# Designing a minibinder against 4a-hydroxytetrahydrobiopterin dehydratase

The target was 4a-hydroxytetrahydrobiopterin dehydratase, an enzyme that helps recycle a pterin cofactor. Its site was mainly a helical face, with adjoining strands and loops.

Target sequence: MFVRFIVLLLVSFNQGFAKTCKLSEAELSQALPHLEAAGWALTETGDAIERIFTFSDSNEAFGFMTRCALKAESINHHPKWSNVYNRVAVTLTTHDVGGLSNLDLNMAVFMVELAG

Starting binder, 94 residues: SMMEEQKKALEAMVRHAEGGELTREEMVEAFSEPMSEESADRQIRNMKEVMREAGGKISEEKFARAMDSIMGDPAKDDPEIQEIYRKMFKVLRQ

The two are predicted to dock like this:
């Protein structure tokens, strides 16, 4: 459900050259219930989403981060994160637009698909 | 150290992907838990899928940057680690 809905939303934005597009209030309102159902939380300032991913061991956490780092390079959009053993704390935001963008949603979908 | 253990885990994955067997020492020396052959196989498959989905957008330089973002800045100056990245890239670009 989350992946399918967010993917359809992102497809609606793909109208030309790939660009970073800040989410409108309406787009954020549509996406946010699905993001929250998938474990993401909007920060108090409203300009980022956060989630902690927990894995069975540090090797699984490392594998998750490696795949995410490769994805980040392919779309030129990088998460803020930290790792302690089997936990990866992720923050997604887009500084250039001062909030959440289509690229944050793209990364969020990818991370949810990896973590199960 | 954490970087030393991550380096050994990367070496084990590359060696396994190149057809070598994982040694008991490689499995035991991982930082928090030994890397099993099953874990190495799964991680290699998953990385190959990401590379394939990227459609050639991940160059060798971008691959090294992605790995540096995980391993940290000291890895940029370690020629052994940078050689491991090159070997990983060759294995994964199929």
């Amino acid at each position: 459900m989350f992946v399918r809905f967010i993917v359809l939303l992102l497809v609606s934005f793909n109208q030309g050259f790939a660009k970073t597009c800040k989410l409108s209030e309406a787009e954020l309102s549509q996406a946010l219930p699905h993001l929250e159902a998938a474990g993401w939380a909007l920060t108090e300032t409203g300009d980022a989403i956060e989630r902690i991913f927990t894995f069975s061991d540090s090797n699984e956490a490392f594998g998750f981060m490696t795949r995410c780092a490769l994805k980040a390079e392919s779309i030129n959009h990088h998460p803020k994160w930290s790792n302690v053993y089997n936990r990866v704390a992720v923050t997604l935001t887009t500084h250039d637009v001062g909030g959440l963008s289509n690229l944050d949603l793209n990364m969020a979908v990818f991370m949810v698909e990896l973590a199960g | 150290s954490m970087m030393e253990e991550q380096k050994k885990a990367l070496e084990a994955m590359v060696r396994h992907a190149e057809g070598g067997e994982l040694t008991r020492e490689e499995m035991v020396e991982a930082f928090s838990e030994p890397m099993s052959e099953e874990s190495a196989d799964r991680q290699i498959r998953n990385m190959k899928e990401v590379m394939r989905e990227a459609g050639g957008k991940i160059s060798e330089e971008k691959f090294a940057r992605a790995m540096d973002s995980i391993m940290g800045d000291p890895a940029k100056d370690d020629p052994e680690i940078q050689e491991i990245y090159r070997k990983m890239f060759k294995v994964l670009r199929q």

All structures and binding changes here were computed, and none was checked by experiment. Each candidate was built on and compared with the incumbent, the best design up to that point. Edited positions always belong to the binder.

## The binder's loop and helical contacts

The first candidate combined E to M at position 33, S to V at 39 and V to I at 50. Loop residue E33 had rested on target D57, while in helix 3, S39 grazed target E60 and V50 packed against target R67 and L70. The edits were predicted to weaken binding sharply. No reliable pose emerged, so the cause stayed unclear.

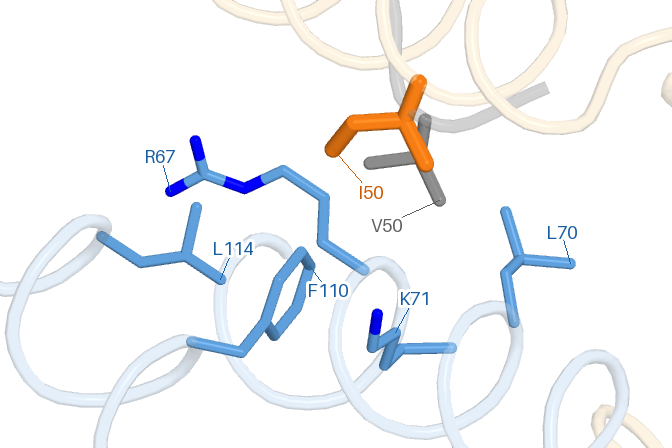
V to I at 50 overlaid on the earlier pose near target R67, L70 and K71, with the old side chain gray, the new orange and target residues blue. Each close-up shows one of several predicted models, with close polar atoms joined by dashes; the text counts only contacts that most of the models share.

Next came A to P at position 54, which had brushed target S74, and R to A at 65, which had formed a salt bridge with target E73 from helix 4. For predicted binding, the pair was very harmful. The model could not place this binder confidently. Proline may have distorted helix 3, and alanine cannot form the bridge.

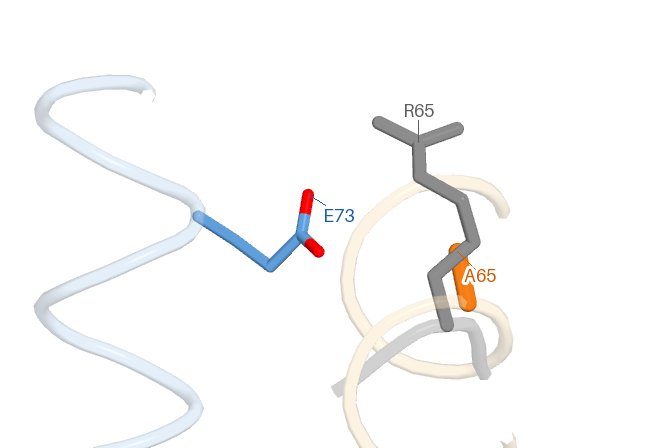
R to A at 65 overlaid on the earlier pose beside target E73.

Q to I at position 6 replaced a helix 1 residue that had only skimmed target F62. In silico, affinity declined relative to the incumbent. The pose was uncertain, leaving no contacts to explain why.

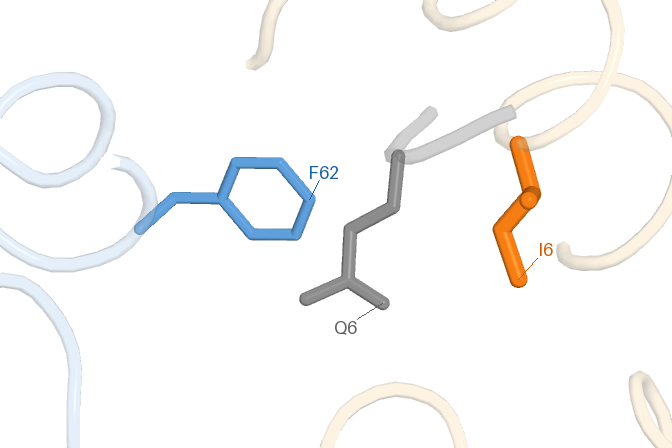
Q to I at 6 overlaid on the earlier pose beside target F62.

Another candidate joined E to Y at position 33, V to I at 50 and S to R at 69. The old residues had met, respectively, the target's D57, its R67 and L70, and, faintly, its A69 and W81. Modelled binding weakened greatly, again without a dependable pose. Both candidates with I50 had also lost binder E33, so neither change could be singled out.

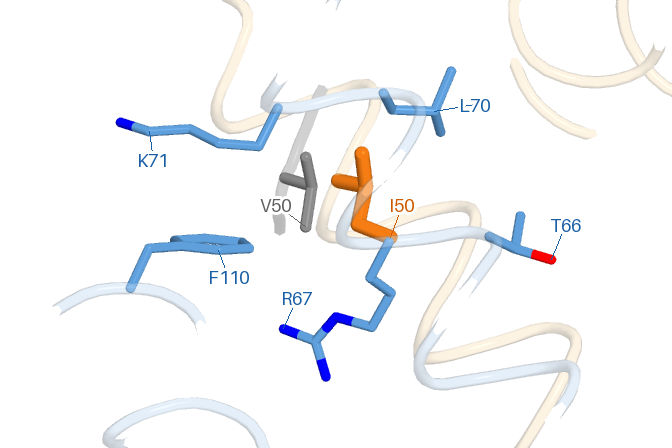
V to I at 50 among target T66, R67, L70, K71 and F110.

## Around the target's R67 and L70

N to G at position 46 removed a helix 3 side chain that had leaned on target R67. For predicted binding, this was highly beneficial, and the candidate became the incumbent. G46 hardly met R67, but binder A9 and M13 now packed on target F62, and binder M2 on target N83. Removing bulk probably let the binder settle so that helix 1 engaged.

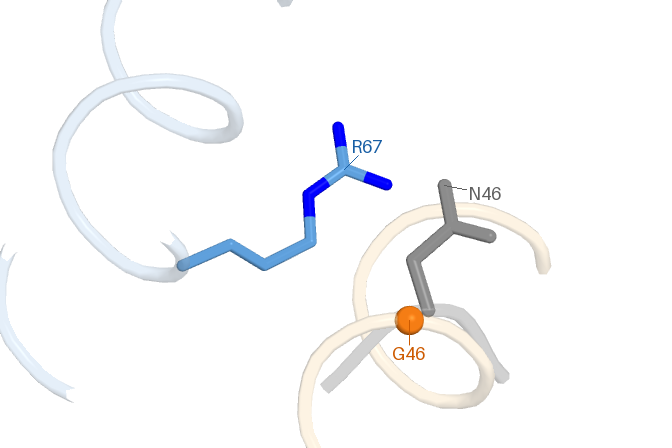
N to G at 46 beside target R67.

M to F at position 51 came with K to H at 62. The methionine had contacted target L70, and the lysine target E73. Computed affinity fell below the incumbent's. Both replacements kept those partners, but binder I58 lost target S74. The rigid phenyl ring may have shifted the packing, or the mostly neutral histidine may have suited glutamate less well.

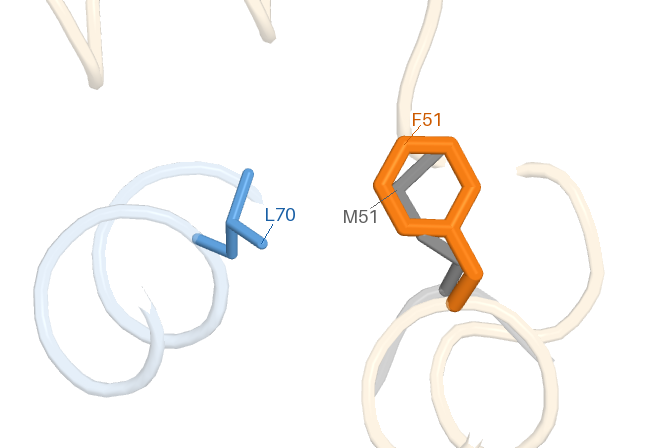
M to F at 51 beside target L70.

The next candidate made A to S at position 54, on the fringe of target S74, and I to V at 70, which had covered target F62, M65, T66 and A69. Predicted binding was essentially unchanged, and the incumbent stayed. S54 remained peripheral, while V70 retained only F62 and M65. A smaller hydrophobic residue apparently sufficed there.

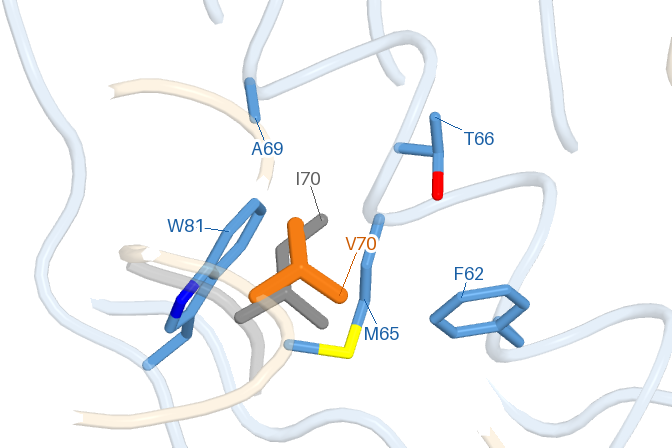
I to V at 70 near target F62, M65, T66 and A69.

## Polar edges and the hydrophobic center

Q to K at position 6 was paired with Q to N at 43. In the incumbent, Q6 had packed on target F62, and Q43 had hydrogen-bonded to target E60 and R67. The pair was beneficial in the model and was carried forward. K6 kept F62 and added a hydrogen bond to target N83, N43 made only glancing contacts, and binder M67 gained target L70. Lysine's long stem and polar tip plausibly suited an aromatic patch with a polar rim, though the shorter N43 may also have helped.

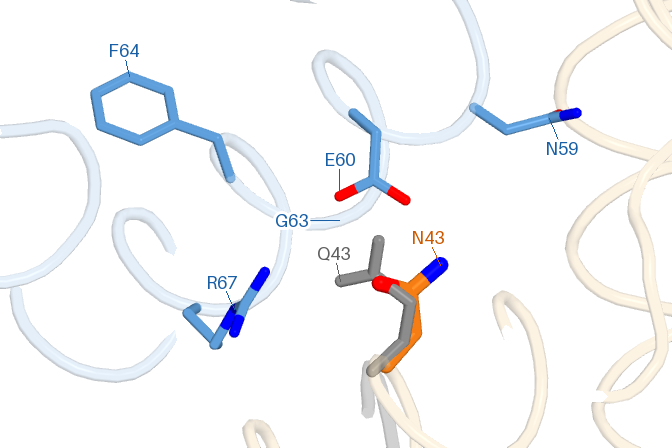
Q to N at 43 near target N59, E60, G63 and R67.

M to L at position 47 altered a helix 3 residue lying against target T66 and L70. In silico, affinity dropped relative to the incumbent. L47 kept both and added target R67, and binder M71 reached target F62. However, binder V50 lost target R67 and K71, and binder K62 lost target E73. Branched leucine probably displaced neighbors that flexible methionine had accommodated.

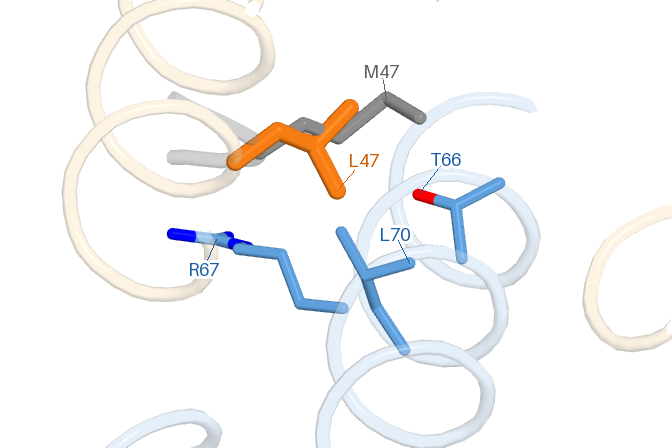
L replacing M at 47 beside target T66, R67 and L70.

R to E at position 42 reversed a helix 3 charge that had paired with target E60. This left predicted binding about the same, so the incumbent stood. E42 formed a salt bridge and a backbone hydrogen bond with target R67. Binder M2 gained target Y85 and binder S69 bonded to target W81, while binder S39 lost its bond to E60. With both charges nearby on the target, the exchange seemed an even trade.

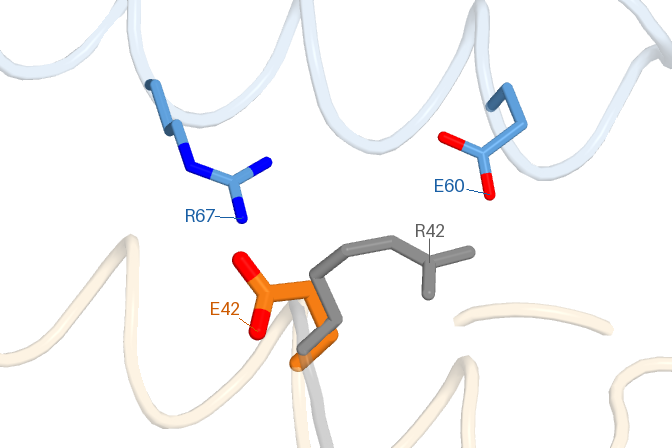
R to E at 42 with target E60 and R67.

S to Y at position 69 and I to D at 70 changed adjacent helix 4 residues. The serine had grazed target A69 and W81, and the isoleucine had spanned target F62, M65, T66 and A69. For computed binding, this was severely harmful. Y69 reached target H78 and D70 hydrogen-bonded to target T66, but binder M67 lost target L70. Burying a charge in a hydrophobic patch likely cost more than the new bonds returned, although tyrosine's bulk may have contributed.

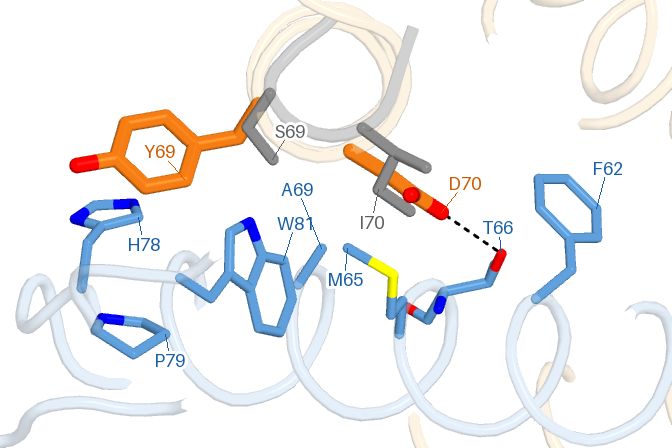
I to D at 70 and S to Y at 69 near target F62, M65, T66, H78 and W81.

## The loop and the patches near the target's F62

One candidate combined A to G at position 30, S to K at 32 and R to E at 42. In the loop, A30 had lacked a steady partner and S32 had brushed target S58, while R42 still bridged to target E60. Predicted affinity improved over the incumbent, and all three edits were kept. G30 had no steady contact either, K32 packed against and hydrogen-bonded to target Y85, and E42 again paired with target R67. Since E42 alone had been neutral, the loop edits probably mattered, perhaps through lysine's reach or glycine's flexibility.

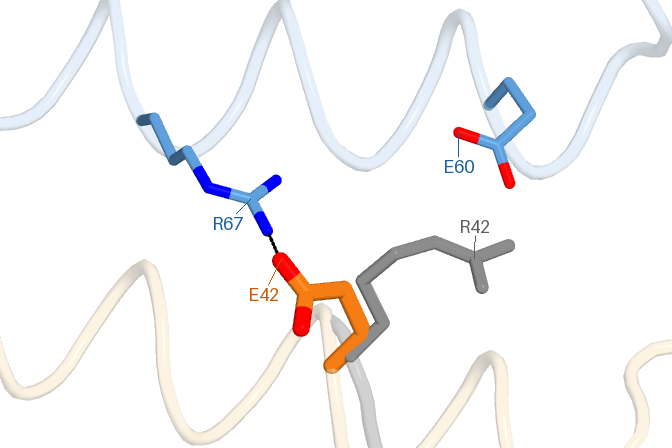
R to E at 42 between target E60 and R67.

F to Y at position 31 added a hydroxyl to a loop ring that had rested on target S58 and F62. Modelled binding was effectively unchanged, and the edit was not kept. Y31 made no lasting target contact, suggesting that this packing was dispensable.

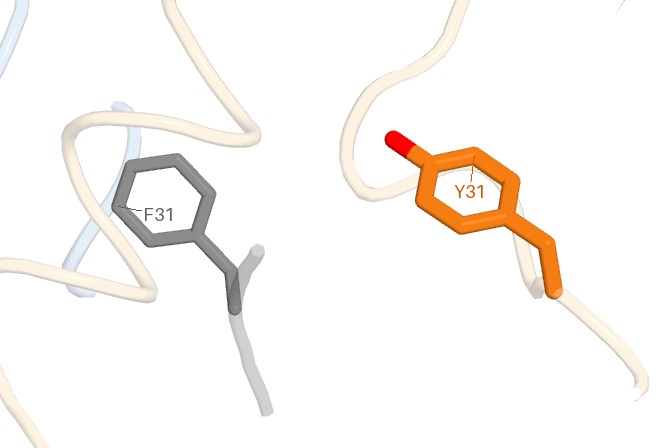
F to Y at 31, with the old binder overlaid on the new pose and no target residue close enough to draw.

K to L at position 6 accompanied K to H at 62. K6 had engaged target F62 and N83, and K62 target E73. For predicted binding, the pair was harmful. L6 kept F62 but could not hydrogen-bond to N83, while H62 stayed on E73. Binder R65 lost its packing on E73, and binder I70 lost F62. Both aliphatic replacements at 6 had now fared worse, hinting that a polar tip mattered, but so had both candidates carrying H62.

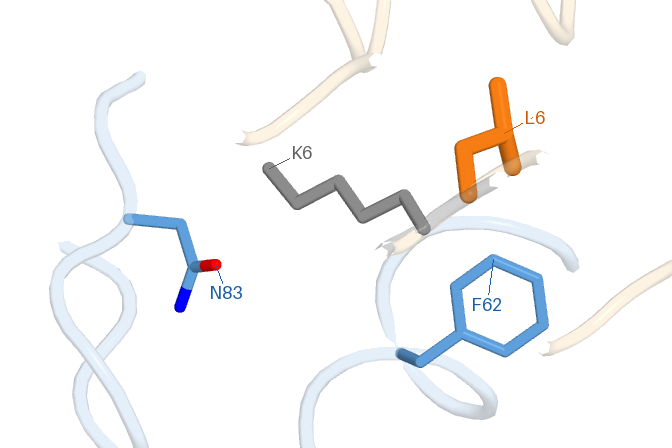
K to L at 6 beside target F62 and N83.

Next were L to F at position 10, N to K at 43 and A to E at 66. L10 had packed on target F62, N43 had skimmed target N59, G63 and R67, and A66 had sat against target A69 and L70. In silico, affinity fell far below the incumbent's, with no trustworthy pose. Each edit added bulk, and E66 may have forced a charge into a tight hydrophobic space near target E73.

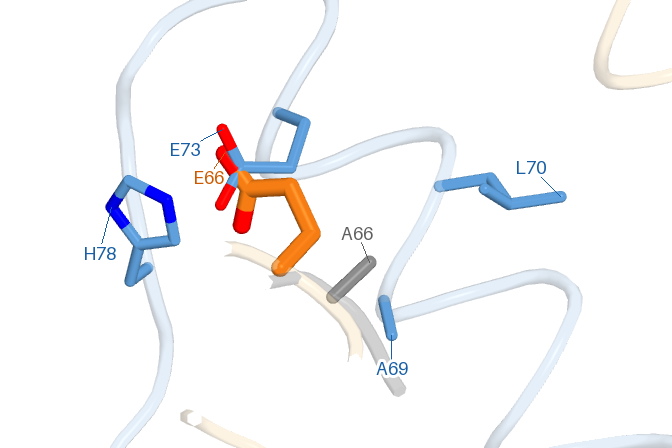
A to E at 66 overlaid on the earlier pose near target A69, L70 and E73.

F to L at position 31 came with A to S at 66. F31 had contacted target S58 and F62, and A66 target A69 and L70. The edits were predicted to weaken binding. L31 had no steady partner. S66 hydrogen-bonded to the backbone of target A69 but lost L70, and binder R65 lost its packing on target E73. Because Y31 had shed its contacts harmlessly, the polar serine was the likelier cause.

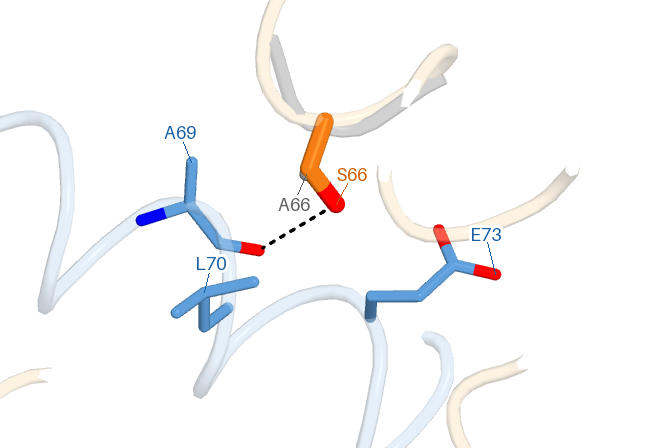
A to S at 66 beside target A69, L70 and E73.

## The whole interface

The best design carried Q to K at 6, A to G at 30, S to K at 32, R to E at 42, Q to N at 43 and N to G at 46. It was predicted to bind far better than the start, with a confidently modelled interface.

Final binder: SMMEEKKKALEAMVRHAEGGELTREEMVEGFKEPMSEESADENIRGMKEVMREAGGKISEEKFARAMDSIMGDPAKDDPEIQEIYRKMFKVLRQ

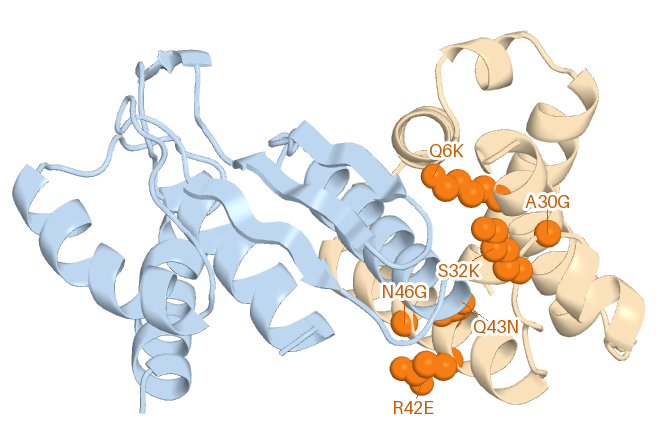
The final complex, with the target pale blue, the binder pale orange and side chains that differ from the start as orange spheres.

The predictions favored hydrophobic cover over two parts of the target. Its F62 was met by binder A9, L10, M13 and I70, with valine apparently tolerated at 70. Its L70 was surrounded by binder M47, V50, M51, I58, F63, A66 and M67. Flexible methionine suited position 47, small alanine suited 66, and glycine at 46 gave the clearest single gain.

At the rim, the favored design used long polar side chains: binder K6 reached target N83, K32 reached target Y85, and K62 and R65 faced target E73. Position 42 accepted either arginine or glutamate. The predictions argued against leucine at 47 and isoleucine at 6. Less certainly, since these edits came in groups, they also discouraged polar or charged residues at 66 and 70, histidine at 62 and extra bulk in the packed center.